# Side-chain requirements of a minibinder for a DUF2255 family protein

The starting design was a 64-residue minibinder that lay against its target, a DUF2255 family protein from Weeksellaceae, through its second and third helices and the loop joining them. None of the binders described here was made or assayed, and all structures and binding effects were computed.

Target sequence: MTKQEFKESIDSEILTGIKAGTDDHRFLDIWMVIVDDRIFARSWGIAERSWYNTFLNNENGKIKSGDKVFNIKAKIPEDLYELEEPINNAYMKTYDFGTNAFFAKGLAGKKHVEKTMEFILEDEVV

Starting binder sequence: MLTLRERIVKVLKKYATESQVDSFEEWSDPDMSDLELKKALVAVFDRYKFSKELAKKILKEAFS

Predicted structure:
Amino acid sequence: MTKQEFKESIDSEILTGIKAGTDDHRFLDIWMVIVDDRIFARSWGIAERSWYNTFLNNENGKIKSGDKVFNIKAKIPEDLYELEEPINNAYMKTYDFGTNAFFAKGLAGKKHVEKTMEFILEDEVV
Amino acid sequence: MLTLRERIVKVLKKYATESQVDSFEEWSDPDMSDLELKKALVAVFDRYKFSKELAKKILKEAFS
């Protein structure tokens, strides 16, 4: 699968799996958004052991979308301030419905905006 | 004494997969109100399509 096809899969899925770091643990279902062909997620969990904090100590990880998995590197985007509103809008466009609405709106809160991570695709895991 | 969040996790471990418990823990935090924690739990039921019977059982055990 190409990186472009995988990004389209992420954009079409409600839930996307993340593995932060290199430990052998389960994929965690989170929400990812695509903005300007870049992959972002915000952490709802603010606890020290959250996936966001894990990436601060180990940039390596994996993303699962559908039945496909890619290796990734995580980074804090250098243009985080400029990205705040486009990312807010992407979450609201995709997730502002039903029981998701509380969380889609809540991700625009400062404590979650501060936990924004970008994922850079590497090789597909075959 | 367990917090409400801790009680929900304990009850979820009885009935849900480890991944589903992980999802609740990701989508909640210790500072959330009881109402917000209930919203997080209900979102797990919708996310993973729990039966109405199972969802009611979990709610009763966690909030009683």
């Amino acid at each position: 699968m190409t990186k472009q096809e995988f990004k389209e899969s992420i954009d079409s899925e409600i839930l996307t799996g993340i593995k932060a770091g290199t430990d052998d643990h389960r994929f965690l279902d989170i929400w990812m958004v695509i903005v300007d062909d870049r992959i972002f997620a915000r952490s709802w969990g603010i606890a020290e052991r959250s996936w966001y904090n894990t990436f601060l100590n180990n940039e390596n990880g994996k993303i699962k979308s559908g039945d496909k998995v890619f290796n990734i590197k995580a980074k804090i985007p250098e243009d985080l301030y400029e990205l705040e509103e486009p990312i807010n809008n992407a979450y609201m466009k995709t997730y502002d419905f039903g029981t998701n609405a509380f969380f889609a709106k809540g991700l625009a809160g400062k404590k979650h905006v501060e936990k924004t991570m970008e994922f850079i695709l590497e090789d597909e895991v075959v | 004494m367990l917090t409400l969040r801790e009680r929900i996790v304990k009850v979820l471990k009885k009935y849900a997969t480890e991944s589903q418990v992980d999802s609740f823990e990701e989508w909640s935090d210790p500072d959330m109100s009881d109402l917000e924690l209930k919203k997080a739990l209900v979102a797990v039921f919708d996310r993973y399509k729990f039966s109405k019977e199972l969802a009611k059982k979990i709610l009763k055990e966690a909030f009683s």

On the binder's second helix, Glu18 and Asp22 paired with target Arg26, while Glu26 and Trp27 met the region around target Trp44. The connecting loop passed target Ile46 and Lys111, and the third helix ran from target Phe102 and Phe103 past Thr99 to Leu15 and Asp29. Each candidate carried one binder mutation and was compared with its parent, the best design up to that point.

## The two helical faces

Binder Asp22, in the second helix, formed a salt bridge with target Arg26. The first candidate considered was Asp22→Gln, which tended to worsen predicted binding. The mutant could not be placed reliably on the target, so its contacts were unknown, but a neutral amide was probably a poor substitute for a carboxylate beside arginine.

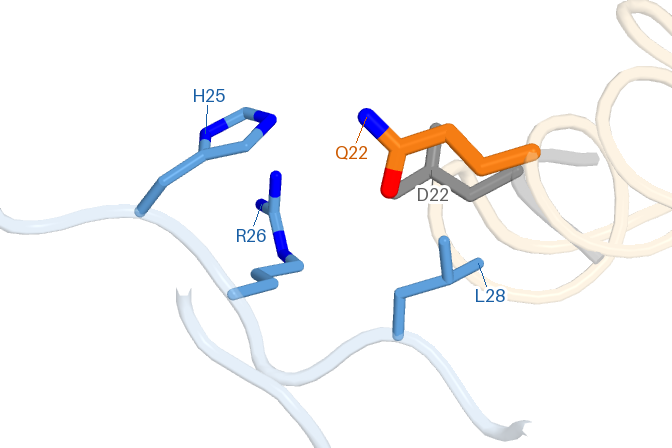
Asp22→Gln beside target His25, Arg26 and Leu28, with the old side chain in gray, the new one in orange and target residues in blue. These views use one predicted model apiece and draw its polar contacts as dashes; a bond that most other predictions lack is treated as absent in the text.

Ala40→Gln enlarged a third-helix residue that rested against target Phe103. When it was applied, modelled binding weakened greatly, and no dependable complex emerged. A long polar side chain may have been hard to accommodate where a methyl group met the aromatic ring.

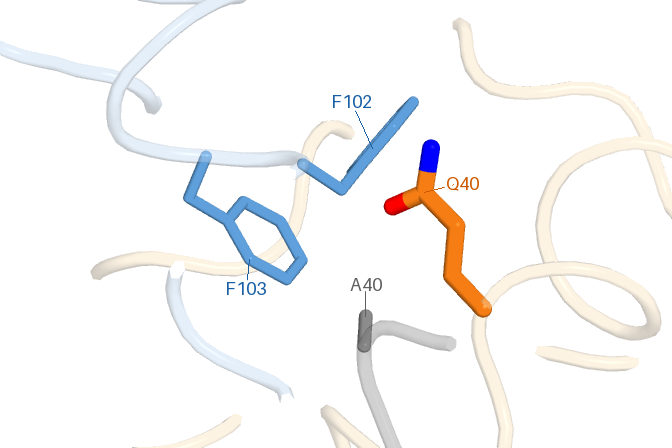
Ala40→Gln, laid onto the parent's pose, with target Phe102 and Phe103.

Binder Glu18 lay against target Arg26 and formed a salt bridge with it. For the candidate carrying Glu18→Asp, predicted association was on par with the parent, which was retained. Aspartate kept both interactions, suggesting that side-chain length mattered little while the charge remained.

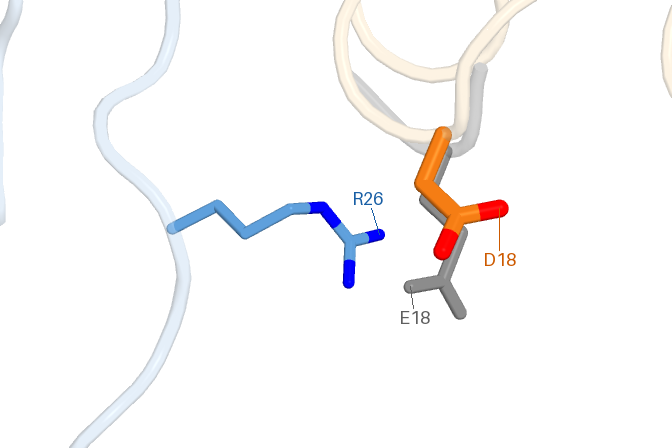
Glu18→Asp with target Arg26.

Glu25, also in the binder's second helix, had no consistent partner on the target. The Glu25→Asp form was predicted to grip about as tightly as the parent and was not adopted. The aspartate only grazed target Arg49, as might be expected of a peripheral position.

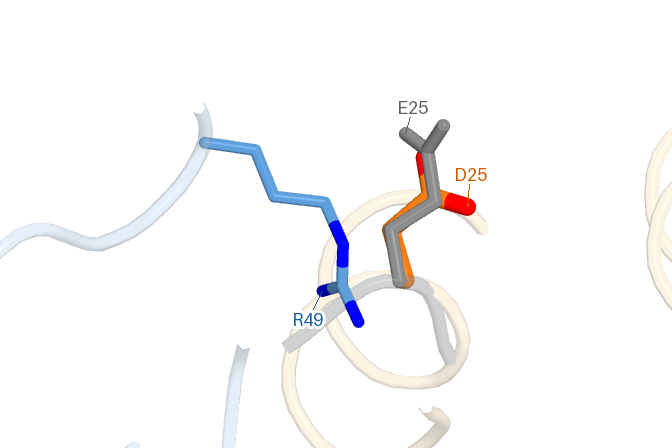
Glu25→Asp with target Arg49.

Binder Glu26 lay against target Leu28 and hydrogen-bonded to Trp51 and to the backbone of Trp44 and Gly45. Its mutation, Glu26→Phe, tended to worsen computed binding. The ring contacted target Leu28, Ile30, Gly45 and Trp51 but made none of those hydrogen bonds. Other contacts shifted, with binder Met32 reaching target Trp44 and binder Arg47 bonding to target Asn100, yet the gains apparently could not replace the polar network.

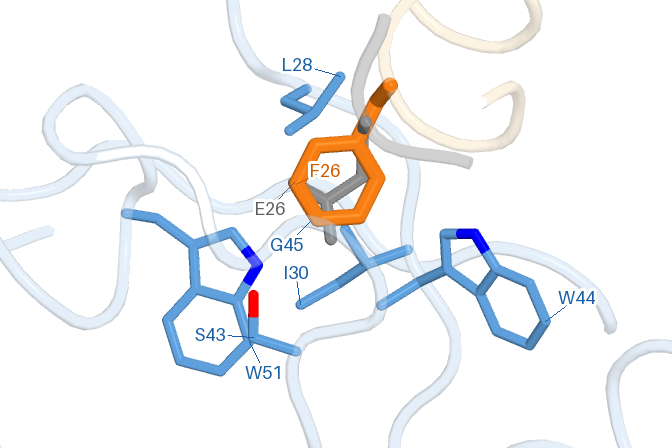
Glu26→Phe among target Leu28, Ile30, Ser43, Trp44, Gly45 and Trp51.

Ser19→Thr added a methyl group to a second-helix residue that brushed target Arg26 and Phe27. With this mutation, binding was predicted to strengthen, and the candidate became the parent. Threonine touched the same residues, and also target Asp29, only lightly. These contacts did not clearly explain the gain, although the branched side chain may have fitted the surface more closely.

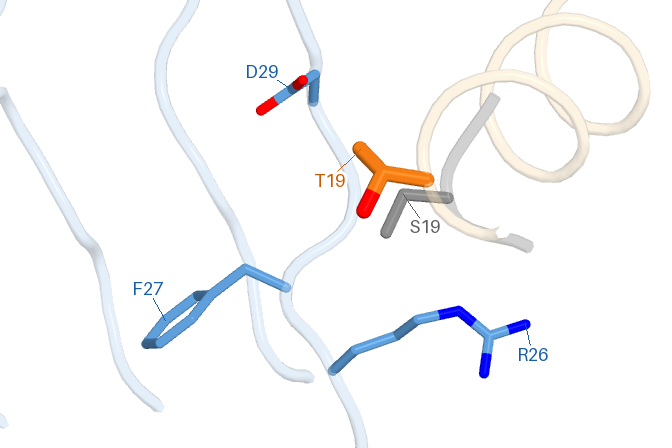
Ser19→Thr near target Arg26, Phe27 and Asp29.

In the new parent, binder Trp27 nestled among target Trp31, Trp44, Phe103 and Leu107, and its backbone hydrogen-bonded to Trp44. For the binder carrying Trp27→Leu, modelled association was disfavored relative to the parent. Leucine retained only the Phe103 contact, although binder Val42 now met target Thr99. Leucine was hydrophobic but seemingly too small to span this largely aromatic cluster.

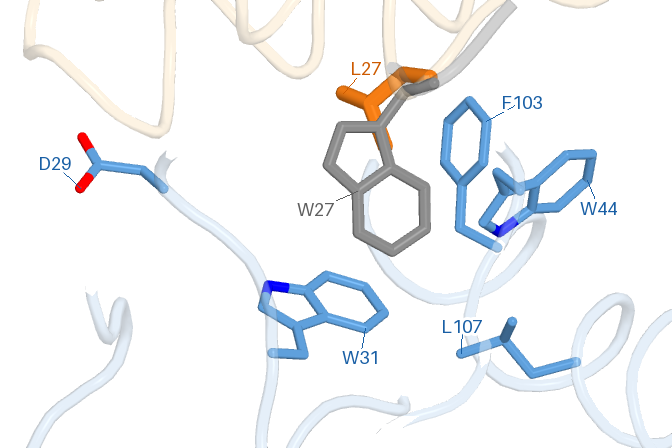
Trp27→Leu with target Asp29, Trp31, Trp44, Phe103 and Leu107.

Thr19→Asp placed an acid where the binder's threonine skimmed target Arg26, Phe27 and Asp29. This form was expected to grip less tightly than the parent, even though it gained a salt bridge with Arg26. That arginine already had two acidic partners, and a third, close to target Asp29, may have cost more in repulsion and desolvation than it returned.

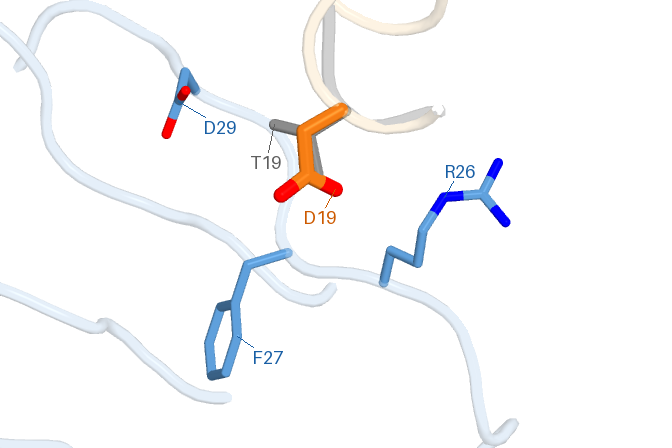
Thr19→Asp near target Arg26, Phe27 and Asp29.

## The third helix and the aromatic cluster

Binder Arg47 leaned on target Leu15. The mutation considered here, Arg47→Ser, tended to lower predicted affinity. Serine made only glancing contact with target Leu15, Trp31 and Asn100, and neighboring binder Asp46 lost both its hydrogen bond and its packing with target Thr99. The long arginine side chain probably supplied nonpolar surface that helped seat this end of the helix.

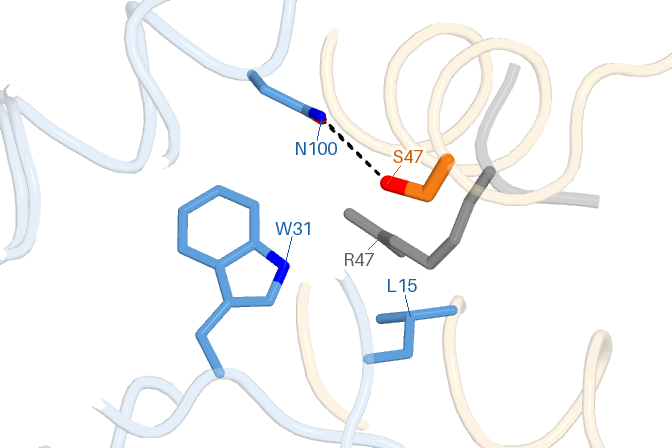
Arg47→Ser with target Leu15, Trp31 and Asn100.

Tyr48→Trp replaced a binder residue that contacted target Leu15 and hydrogen-bonded to target Asp29. When it was introduced, computed binding weakened sharply, and the binder's position became uncertain. Tryptophan lacks the phenolic hydroxyl and has a larger ring system, so a lost hydrogen bond, crowding or both could have been responsible.

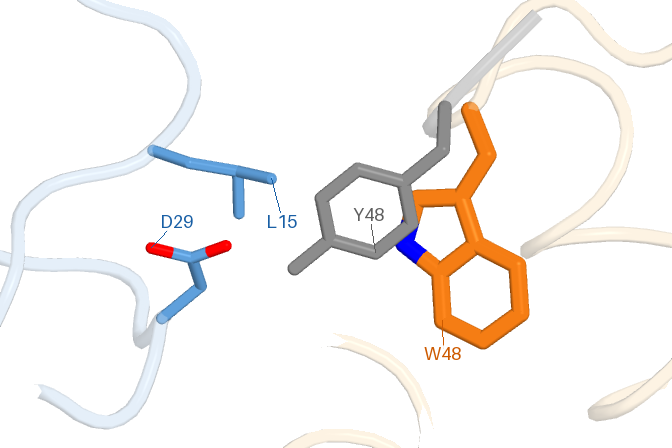
Tyr48→Trp with target Leu15 and Asp29.

Toward the other end of the third helix, binder Glu36 rested on target Phe102. For the candidate carrying Glu36→Arg, association was predicted to be less favorable than for the parent. Arginine still met Phe102, but binder Lys39, Val42 and Ala43 replaced Asp46 in packing against target Thr99, and binder Glu26 lost its hydrogen bond to the backbone of target Trp44. The charge reversal may have altered how the helices sat.

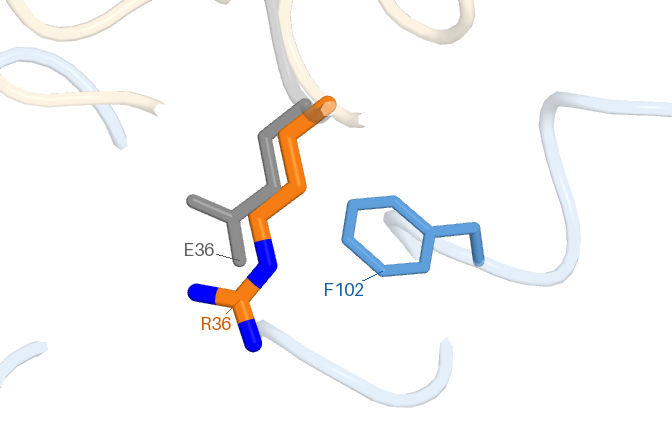
Glu36→Arg beside target Phe102.

Trp27→Asn removed the binder's indole from among target Trp31, Trp44, Phe103 and Leu107. This form was predicted to hold the target far less tightly, and no credible bound arrangement was found. Taken with the leucine result, this suggested that the site called for both bulk and hydrophobicity, neither of which asparagine offered.

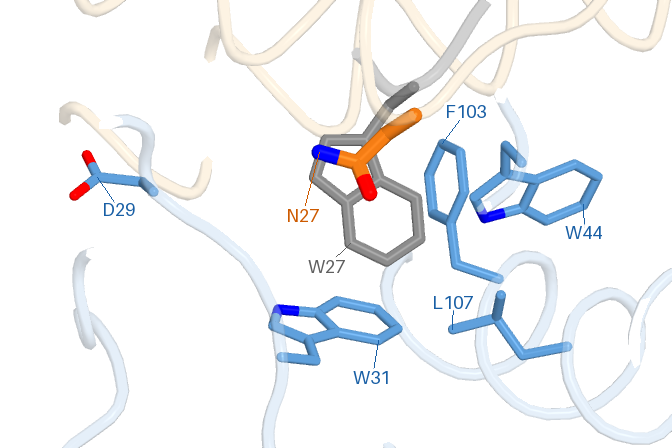
Trp27→Asn with target Asp29, Trp31, Trp44, Phe103 and Leu107.

## The connecting loop and its flanking helices

Pro30, in the binder's loop, made no lasting contact with the target. Its mutation, Pro30→Asp, tended to improve predicted binding and was carried forward alongside Thr19. The aspartate likewise found no regular partner, but adjacent binder Asp31 gained a salt bridge with target Lys111, while binder Tyr48 lost contact with target Leu15. The benefit was probably indirect, arising from a less constrained backbone or from added negative charge near the lysine.

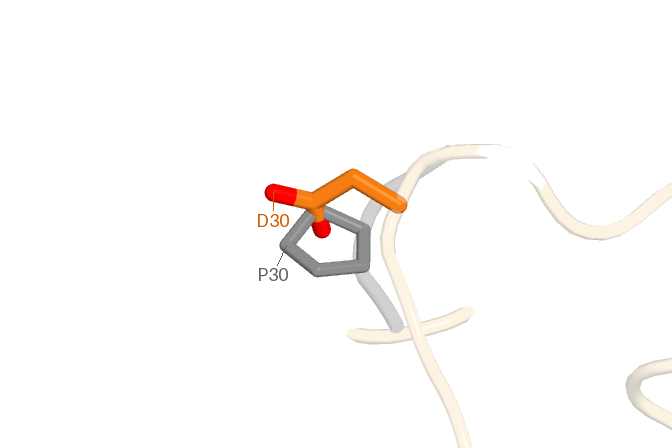
Pro30→Asp, with no target residue close enough to be drawn.

Binder Asp29, which had paired with target Lys111 in the starting design, contacted only target Ile46 in this parent. When Asp29→Lys was applied, modelled binding weakened severely, leaving no trustworthy structure to inspect. A positive charge may have been unwelcome near Lys111, or the longer side chain may have disturbed the loop.

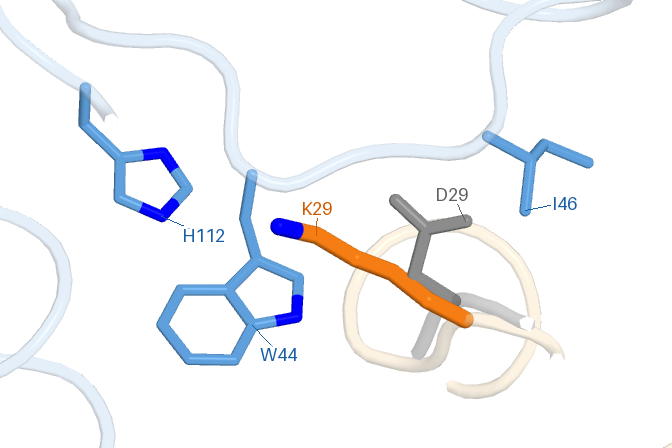
Binder Asp29→Lys with target Trp44, Ile46 and His112.

Farther along the loop, binder Ser33 did not steadily engage the target. For the binder carrying Ser33→Thr, computed association was level with the parent, and serine was kept. Threonine was equally disengaged, so its extra methyl group presumably had little to act on.

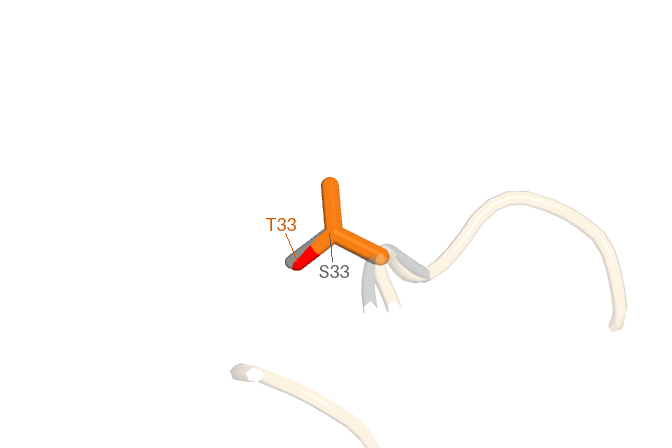
Ser33→Thr, with no target residue near enough to appear.

Glu18→Asp was then tried in the parent containing Thr19 and Asp30, where the glutamate still lay against target Arg26 in a salt bridge. This form was again predicted to grip about as tightly as its parent and was not retained. Both interactions survived, supporting the inference that either acid could serve.

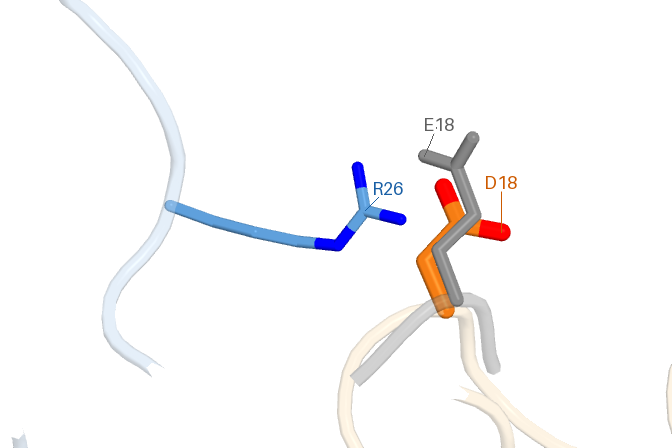
Glu18→Asp shown against target Arg26.

Asp31→Arg reversed the charge of the binder loop residue paired with target Lys111, and it tended to worsen modelled binding. Arginine found no stable partner, and binder Glu26 lost its hydrogen bond to the backbone of target Trp44, although binder Tyr48 regained contact with target Leu15. Replacing an ion pair with two like charges was the simplest explanation.

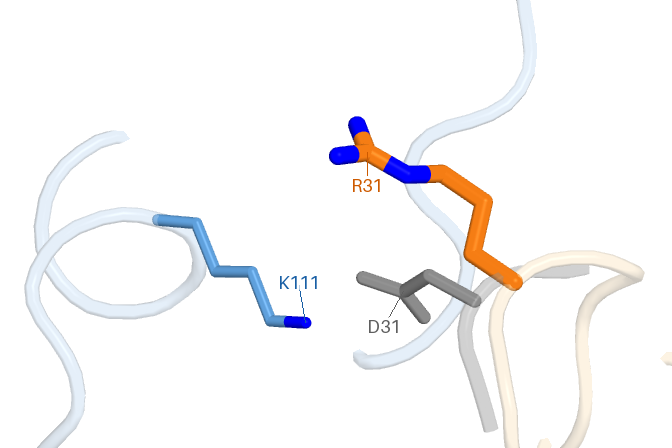
Asp31→Arg with target Lys111.

Asp29→Trp put a large aromatic group where the binder's loop rested on target Ile46. Once it was applied, predicted binding weakened greatly, and the complex could not be modelled with confidence. Because neutral tryptophan and cationic lysine both fared so poorly, repulsion alone was an insufficient account, and the loop more likely depended on the small size or acidity of aspartate.

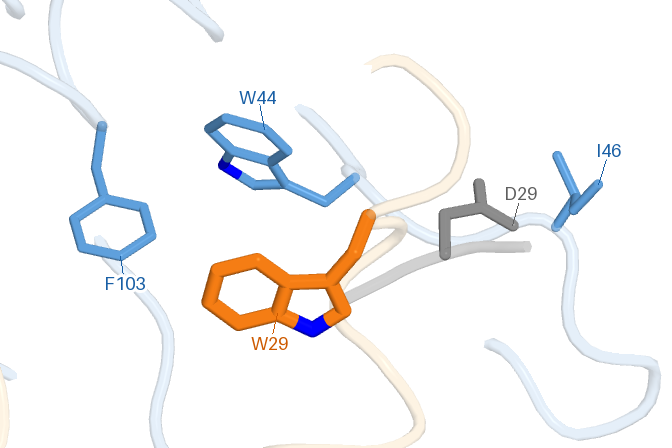
Binder Asp29→Trp with target Trp44, Ile46 and Phe103.

Ala43, in the binder's third helix, only just reached target Thr99 and Phe103. For the candidate carrying Ala43→Met, predicted association was favored over the parent, and the mutation was kept. Methionine settled against target Trp31, Thr99 and Phe103, and binder Lys39 gained contact with Phe103. The flexible nonpolar side chain probably filled space that alanine had left beside the aromatic cluster.

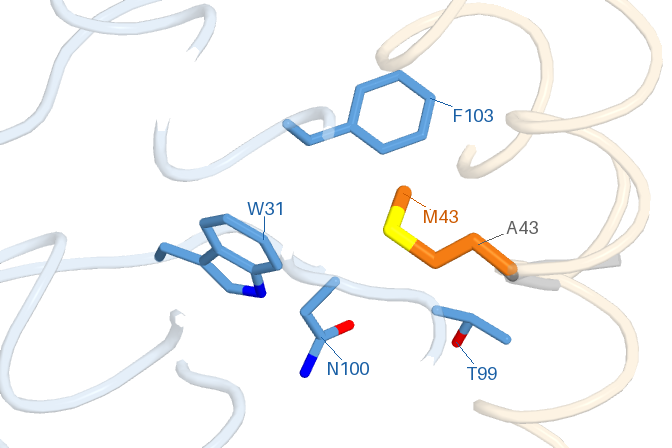
Ala43→Met among target Trp31, Thr99, Asn100 and Phe103.

## The interface as a whole

The best design overall carried Ser19→Thr + Pro30→Asp + Ala43→Met. It was predicted to bind far better than the starting design, and its interface was modelled with confidence.

Final binder sequence: MLTLRERIVKVLKKYATETQVDSFEEWSDDDMSDLELKKALVMVFDRYKFSKELAKKILKEAFS

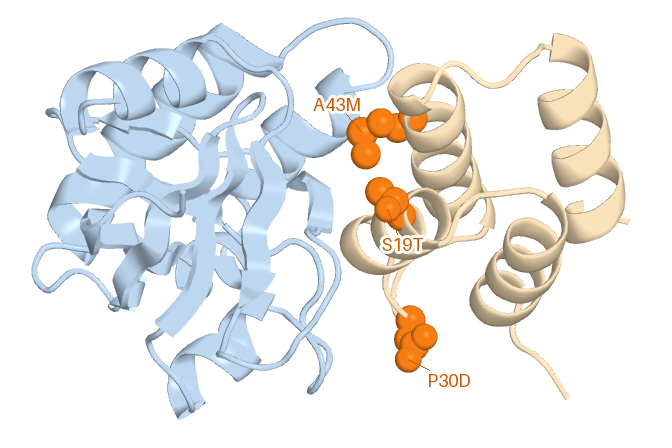
The final complex, with the target in pale blue, the binder in pale orange and the side chains that differ from the start as orange spheres.

The predictions favored a binder that covered the target's Trp31, Trp44, Phe103 and Leu107 with well-fitted nonpolar side chains: a large aromatic at binder position 27, methionine at 43 and a small alanine at 40. Around this core, they favored binder Glu26 for hydrogen bonds to target Trp51 and the Trp44–Gly45 backbone, binder Tyr48 for a hydrogen bond to target Asp29, and the long binder Arg47 against target Leu15.

Acidic residues were preferred opposite two of the target's basic side chains, with binder Asp22 and either acid at position 18 facing Arg26, and binder Asp31 facing Lys111. The predictions also favored aspartate at binder positions 29 and 30, glutamate over arginine at 36, and threonine at 19, while conservative mutations at 25 and 33 made little difference. They argued against shrinking binder residues 27 or 47, placing glutamine at 40 or tryptophan at 29 or 48, introducing positive charge at 29 or 31, adding a further acid at 19, and trading the hydrogen bonds of Glu26 for hydrophobic contact.